An arginine midway along a lysine- and arginine-rich helix marks the binding site on the target, an HTH LytTR-type domain-containing protein from Mogibacterium. All structures and binding effects here come from computation, not measurement.

Target: MEKDGNGSKDVIPIITKERYCKIKVDEIEFIEQIESMLHIMTIEHQEYIFRGKIEDIVPIISGKSFYRVMKKLVVNFDNVQNMGKSTMNFVSGITYGIGRNNFLKARRAYKNYLYGYPPFLGREERHGSNVAETFEYQGREEDMEEE

Starting minibinder: SLRRLLRKVRRVYERLKELLSSPEGIKRYAENADAIKTRAFDTFEELADVLRVRDPETYEILDGYLMADPDSYEAVARRDEQAGKVVLERLGNQ

Here is the predicted structure of the unmutated complex.
């Protein structure tokens, strides 16, 4: 039961056998899922590692400044200082390199965020844009060179 | 101007169509993929920025292509080729 009654919780709680603690959402730079573990990096270079999936935290970060770069990586645009040539450069000084297509998409999303458009957490927030996914399937058949 | 952007789109489209027409072309695309992807994306993004106000319907289609999640470099190239084709058919390809 949330005291404020809104979905804008400012923390991600960590409750494990080893520890009870919280991660302030506005201090998060990025969240990476490696196998069954979430790795969360903060602006103070604090790294939190615990069992979980990105889907478990989506309700907490939804509607905020978080953008899903790829299935296993979410970044907080509030803590991105700038975009390099192929990197996301965080306010802490960390640089994170990603593949060219994912970078171009992230750079566009960051530009839109700077213009005041909220970023998307991927498929859940963009399900109405399925035309491109349908094209992708048709493009695979066209890869067989019909002439 | 929109005409200039459409000429850029046509050049991107024709280049991709040529590259994707043969195994040798696909190899050349792969060897220069980052530069080619960046040029195509930048061109389509510049057009999308114009279309957001002037033609929201075409903007949504183009944004869908830009934000798609293809699973290979060849799939990215075919997405970009198809995006160019659709834009030219809707806006200035005759």
């Amino acid at each position: 039961m949330e005291k404020d009654g809104n979905g804008s919780k400012d923390v991600i709680p960590i409750i494990t056998k080893e520890r009870y603690c919280k991660i302030k959402v506005d201090e998060i730079e990025f969240i990476e899922q490696i196998e069954s573990m979430l790795h969360i990096m903060t602006i103070e270079h604090q790294e939190y590692i615990f069992r979980g999936k990105i889907e478990d935290i989506v309700p907490i970060i939804s509607g905020k400044s978080f953008y899903r770069v790829m299935k296993k990586l979410v970044v907080n645009f509030d803590n991105v200082q700038n975009m390099g040539k192929s990197t996301m450069n965080f306010v802490s000084g960390i640089t994170y390199g990603i593949g060219r297509n994912n970078f171009l998409k992230a750079r566009r999303a960051y530009k839109n965020y700077l213009y005041g458009y909220p970023p998307f957490l991927g498929r859940e927030e963009r399900h109405g844009s399925n035309v491109a996914e349908t094209f992708e399937y048709q493009g695979r058949e066209e890869d067989m060179e019909e002439e | 101007s929109l005409r200039r952007l459409l000429r850029k789109v046509r050049r991107v489209y024709e280049r991709l169509k040529e590259l994707l027409s043969s195994p040798e072309g696909i190899k050349r695309y792969a060897e220069n993929a980052d530069a080619i992807k960046t040029r195509a994306f930048d061109t389509f993004e510049e057009l999308a920025d114009v279309l957001r106000v002037r033609d929201p319907e075409t903007y949504e289609i183009l944004d869908g292509y830009l934000m798609a999640d293809p699973d290979s470099y060849e799939a990215v190239a075919r997405r970009d080729e198809q995006a160019g084709k659709v834009v030219l058919e809707r806006l200035g390809n005759q």

The binder has 94 residues, so positions from 100 up always belong to the target. The arginine is R108. At the start it forms salt bridges with binder E45, D49 and D63, hydrogen-bonds to Y59, and lies against F41, L66 and M67.

The first variant carries P70V and Q82R. If these swaps were made, binding would probably be greatly improved. In the binder's loop, P70 only grazes target N101, whereas V70 makes a backbone hydrogen bond to it, perhaps because valine has the amide hydrogen that proline lacks. On helix 4, Q82 has no lasting partner and R82 just reaches E136. The binder repositions, and both swaps enter the running best.

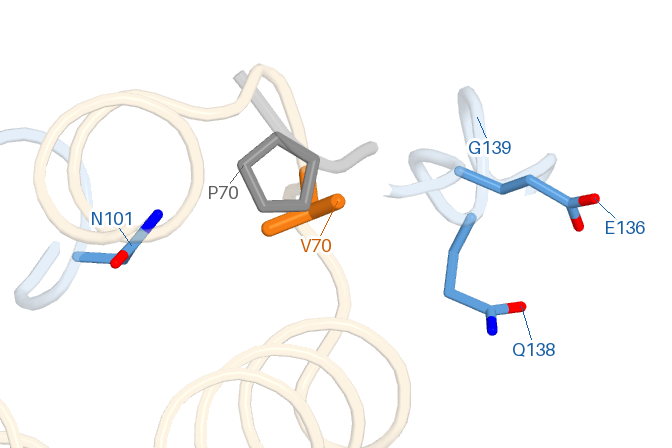
P70V beside target N101, E136, Q138 and G139, with the old side chain gray, the new one orange and target residues blue. Throughout, dashed lines are the polar contacts of just the one model drawn; the text follows the consensus of the predictions, so the two can differ.

By the model's reckoning, the D34T and D49E variant is a much weaker binder than the running best. On helix 2, D34 rests against target R100, and D49 pairs with R108 and K111. Threonine removes a charge and glutamate holds one farther out. Either could matter, but the variant cannot be placed reliably.

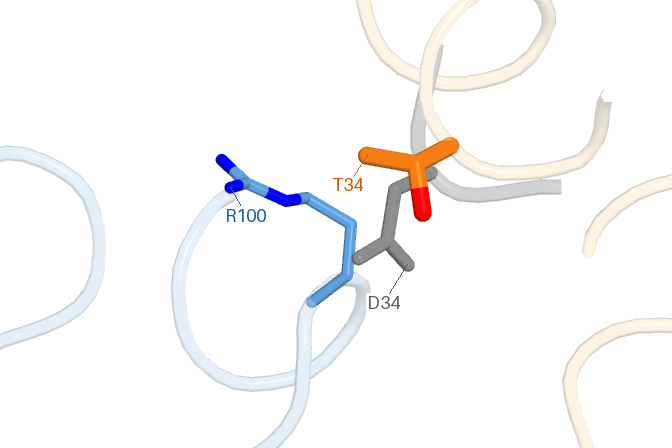
D34T near target R100, laid onto the earlier pose.

Following F41W and Y65H, predicted affinity drops sharply against the running best. Binder F41 lies across target L104, K105 and R108, while Y65 meets F135. No dependable complex emerges. Tryptophan may be too bulky for the phenylalanine's place, though the histidine could also be responsible.

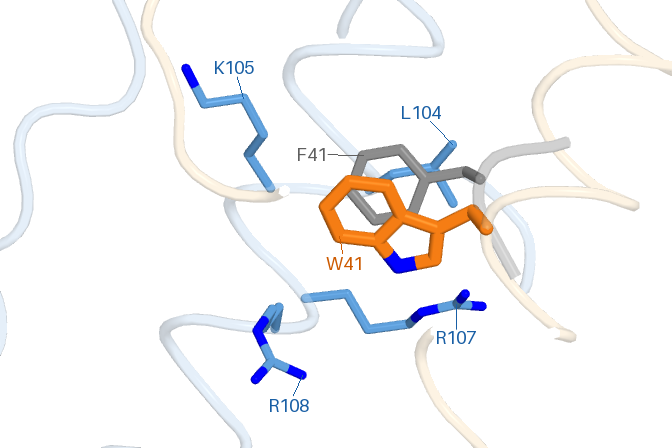
F41W among target L104, K105, R107 and R108.

The expected consequence of D71P and S72T is roughly preserved binding. Loop residues D71 and S72 touch target M144 and E141, respectively. Afterwards the binder shifts, P71 brushes N101, and T72 has no stable partner. The old contacts seem dispensable, but the swaps are not kept.

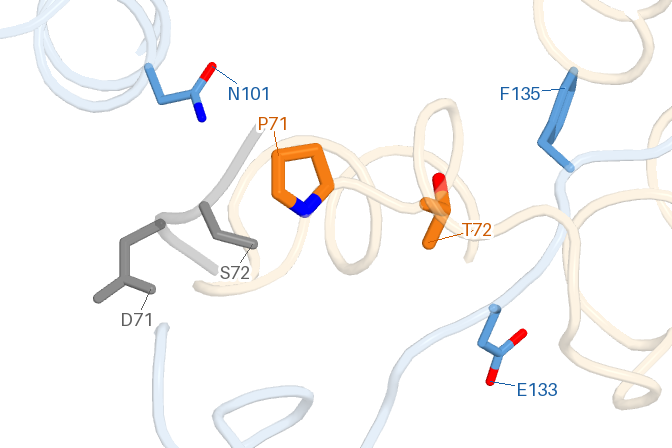
D71P and S72T near target N101, E133 and F135, with the old binder laid onto the new pose.

If D63Y and L66I were made, binding would probably be severely compromised. On helix 3, D63 forms a salt bridge with target R108 and a hydrogen bond with H127, and L66 leans on R108. The new contacts are uncertain, but losing the acid and branching the neighbouring side chain nearer the backbone may both disturb the arginine's surroundings.

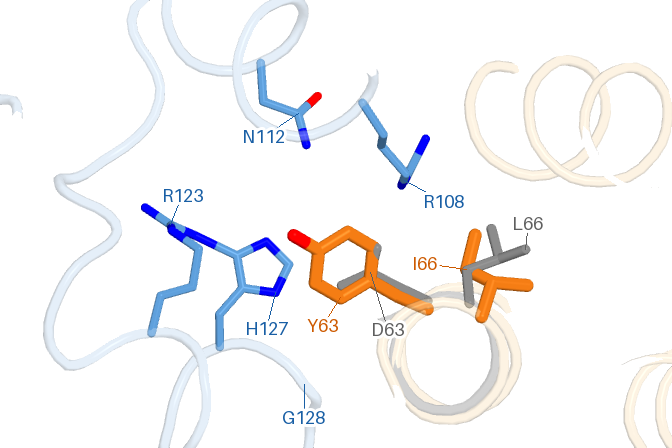
D63Y and L66I on the earlier pose, near target R108, N112, R123 and H127.

The model rates the D49E and D71H variant far below the running best. D49 bridges to target R108 and K111 and D71 touches M144, but their replacements have no trustworthy placement. Since D49E has already appeared in a large loss, and position 71 has tolerated proline, the lengthened acid is the likelier cause.

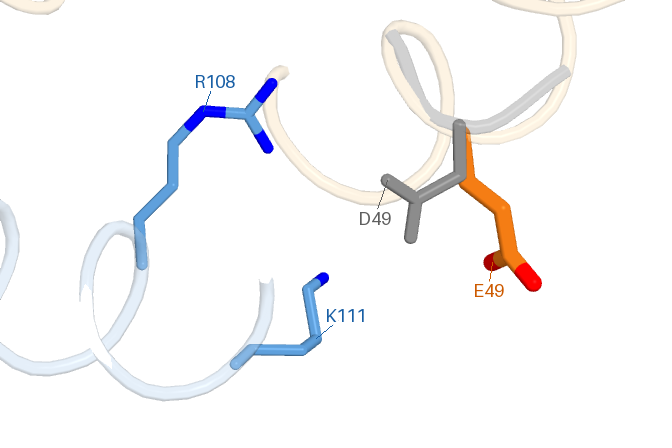
D49E with target R108 and K111, laid onto the earlier pose.

With R52K and R79L, computed affinity decreases steeply from the running best. Binder R52 hydrogen-bonds to target N112 and Y117 despite the like charge of R108 nearby, and R79 hydrogen-bonds to N101. The variant finds no convincing fit. Lysine may not reproduce arginine's bonding geometry, and a leucine side chain cannot hydrogen-bond at all.

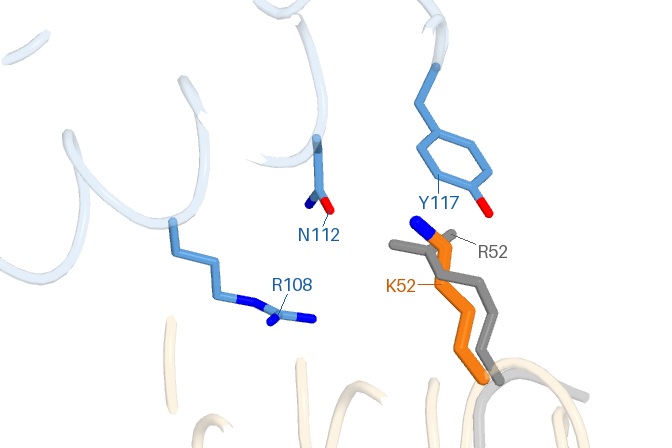
R52K on the earlier pose, with target R108, N112 and Y117.

The predicted consequence of K27E and K37M is strengthened binding. K37 lies against target R100 and pairs with E146; M37 gives up that salt bridge but covers both R100 and N101. The binder moves, and its D63 gains a salt bridge to R126. Position 27 has no steady contact before or after. Both swaps remove positive charge, which plausibly suits this basic site, and both are carried forward.

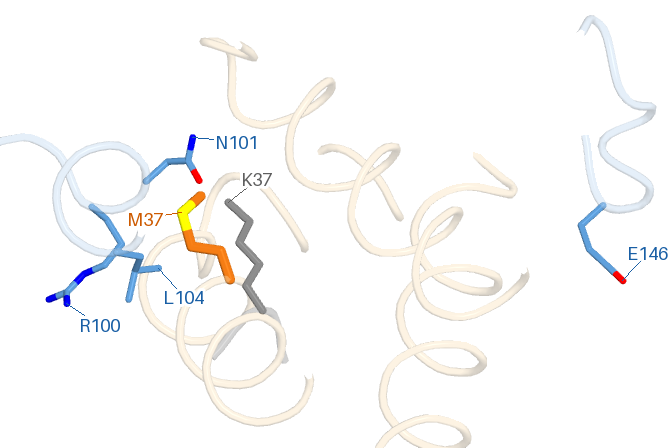
K37M with target R100, N101, L104 and E146.

Were F41L and V70E made, binding would probably suffer badly. F41 spans target L104, K105 and R108, and the V70 backbone bonds to N101; the variant's arrangement is unresolved. Both a larger and a smaller side chain at 41 now accompany large losses, suggesting a close fit for phenylalanine, although neither swap is tested alone.

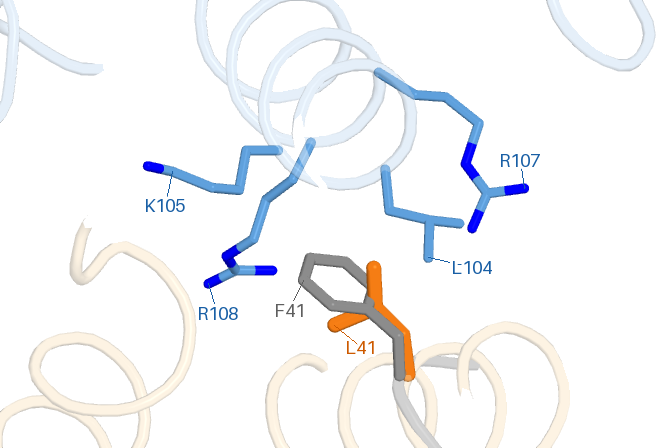
F41L on the earlier pose, among target L104, K105, R107 and R108.

As modelled, the D42N and D63P variant binds far more weakly than the running best. D42 pairs with target R107, and D63 with R108 and R126. The swaps neutralize both acids, and proline may also distort helix 3. Either effect could explain why no reliable binding mode appears.

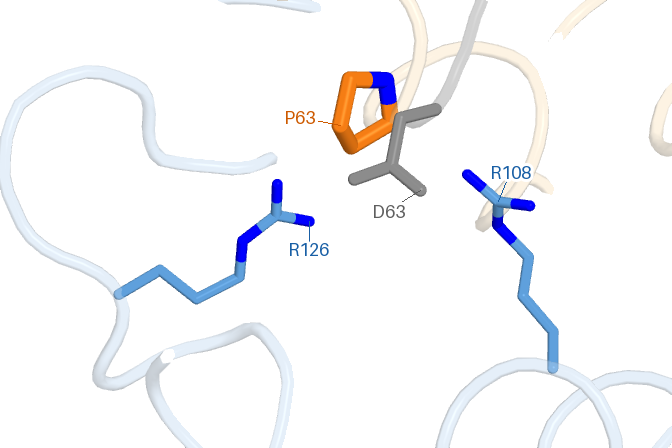
D63P with target R108 and R126, laid onto the earlier pose.

After D34Q and R82Q, predicted affinity falls far below that of the running best. D34 contacts target R100, R82 now rests on Q138, and where the glutamines would sit is unclear. As with D34T, a negative charge beside R100 disappears, which may matter even without a salt bridge.

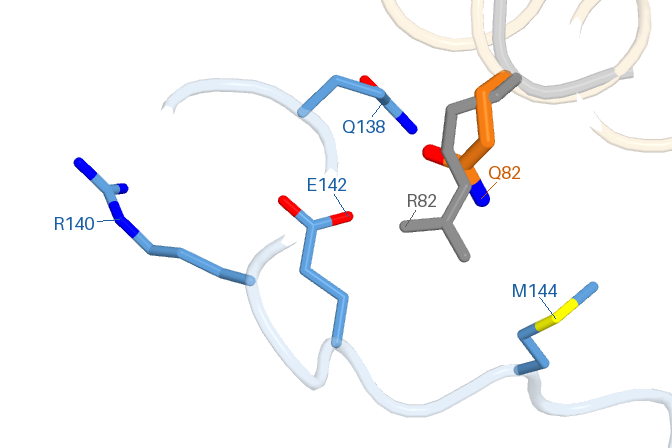
R82Q on the earlier pose, near target Q138, R140, E142 and M144.

For V76I with R82Q, the computed consequence is essentially preserved binding. The binder shifts, I76 sits against target N101 as valine does, and Q82 loses the contact with Q138. Because R82Q is tolerated here, D34Q becomes the main suspect in the previous variant. The running best stays as it is.

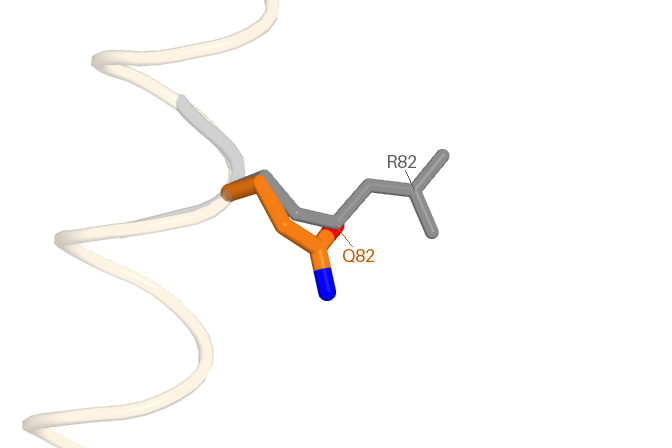
R82Q, with the old binder laid onto the new pose and no target residue near enough to draw.

If A48S and E60Q were made, binding would probably be improved. On helix 2, A48 scarcely reaches target R108, while S48 hydrogen-bonds to it. Q60 gives up the salt bridge from E60 to R126. As the binder resettles, its E45 loses a bridge to R107 and its packing against K111, and R52 no longer crowds the like charge of R108. The new bond and eased repulsion may outweigh the losses. Both swaps are kept.

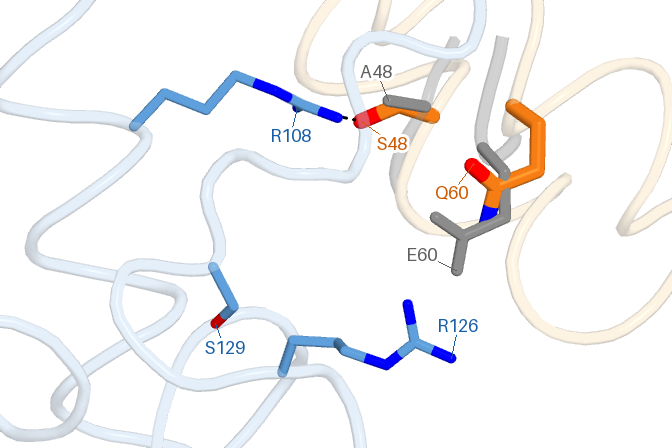
E60Q and A48S with target R108, R126 and S129.

By the model's estimate, the D69T and R78F variant is much weaker than the running best. Loop residue D69 touches target Q138, R78 has no regular partner, and the variant cannot be positioned with confidence. These contacts do not explain so large a loss.

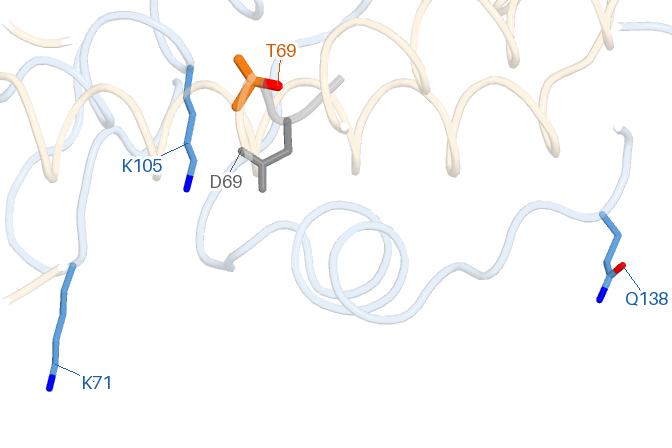
D69T near the target's K71, K105 and Q138.

Following A75L and V76L, expected affinity decreases greatly relative to the running best. On helix 4, A75 makes no lasting contact and V76 lies against target N101. The leucines yield no credible complex. Since isoleucine is tolerated at 76, the trouble may be leucine's different branching or the added bulk at 75.

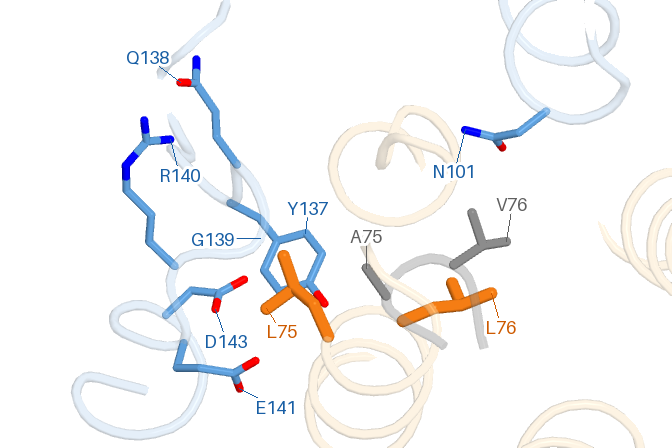
A75L and V76L on the earlier pose, near target N101, Y137, Q138 and R140.

The best design overall is the A48S and E60Q variant, which also inherits P70V, Q82R, K27E and K37M. It is predicted to bind far better than the start, with a confidently modelled interface.

Final design: SLRRLLRKVRRVYERLKELLSSPEGIERYAENADAIMTRAFDTFEELSDVLRVRDPETYQILDGYLMADVDSYEAVARRDERAGKVVLERLGNQ

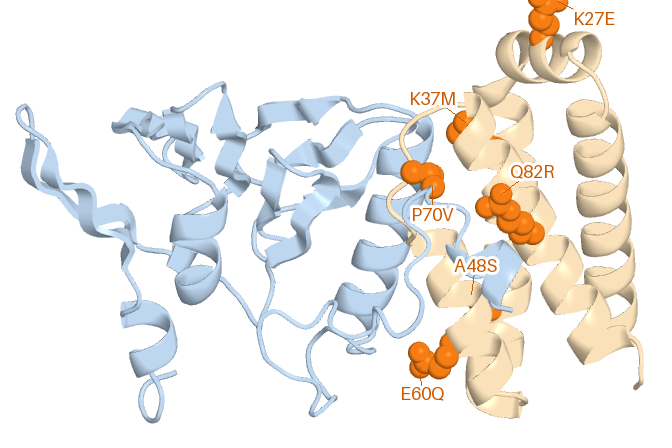
The final complex, with the target pale blue, the binder pale orange and side chains that differ from the start as orange spheres.

The predictions favor a binder that surrounds target R108 with acids at 45 and 63, hydroxyls at 48 and 59, and nonpolar packing from F41, L66 and M67. Aspartates at 42 and 49 answer the neighbouring R107 and K111, and the backbone of M67 and A68 holds K105. Around R100 and N101, they favor aspartate at 34, methionine at 37, valine or isoleucine at 76, and a hydrogen-bonding arginine at 79. Valine at 70 accompanies the largest predicted gain. R82 ends up bonded to target Y137, though it appears replaceable earlier, as do residues 71 and 72.

Because the swaps come in pairs, what to avoid is inferred. The predictions disfavor removing the acids at 34, 42 or 63, resizing F41, putting leucines at 75 and 76, and assuming that swaps such as D49E or R52K are safe because they keep the charge.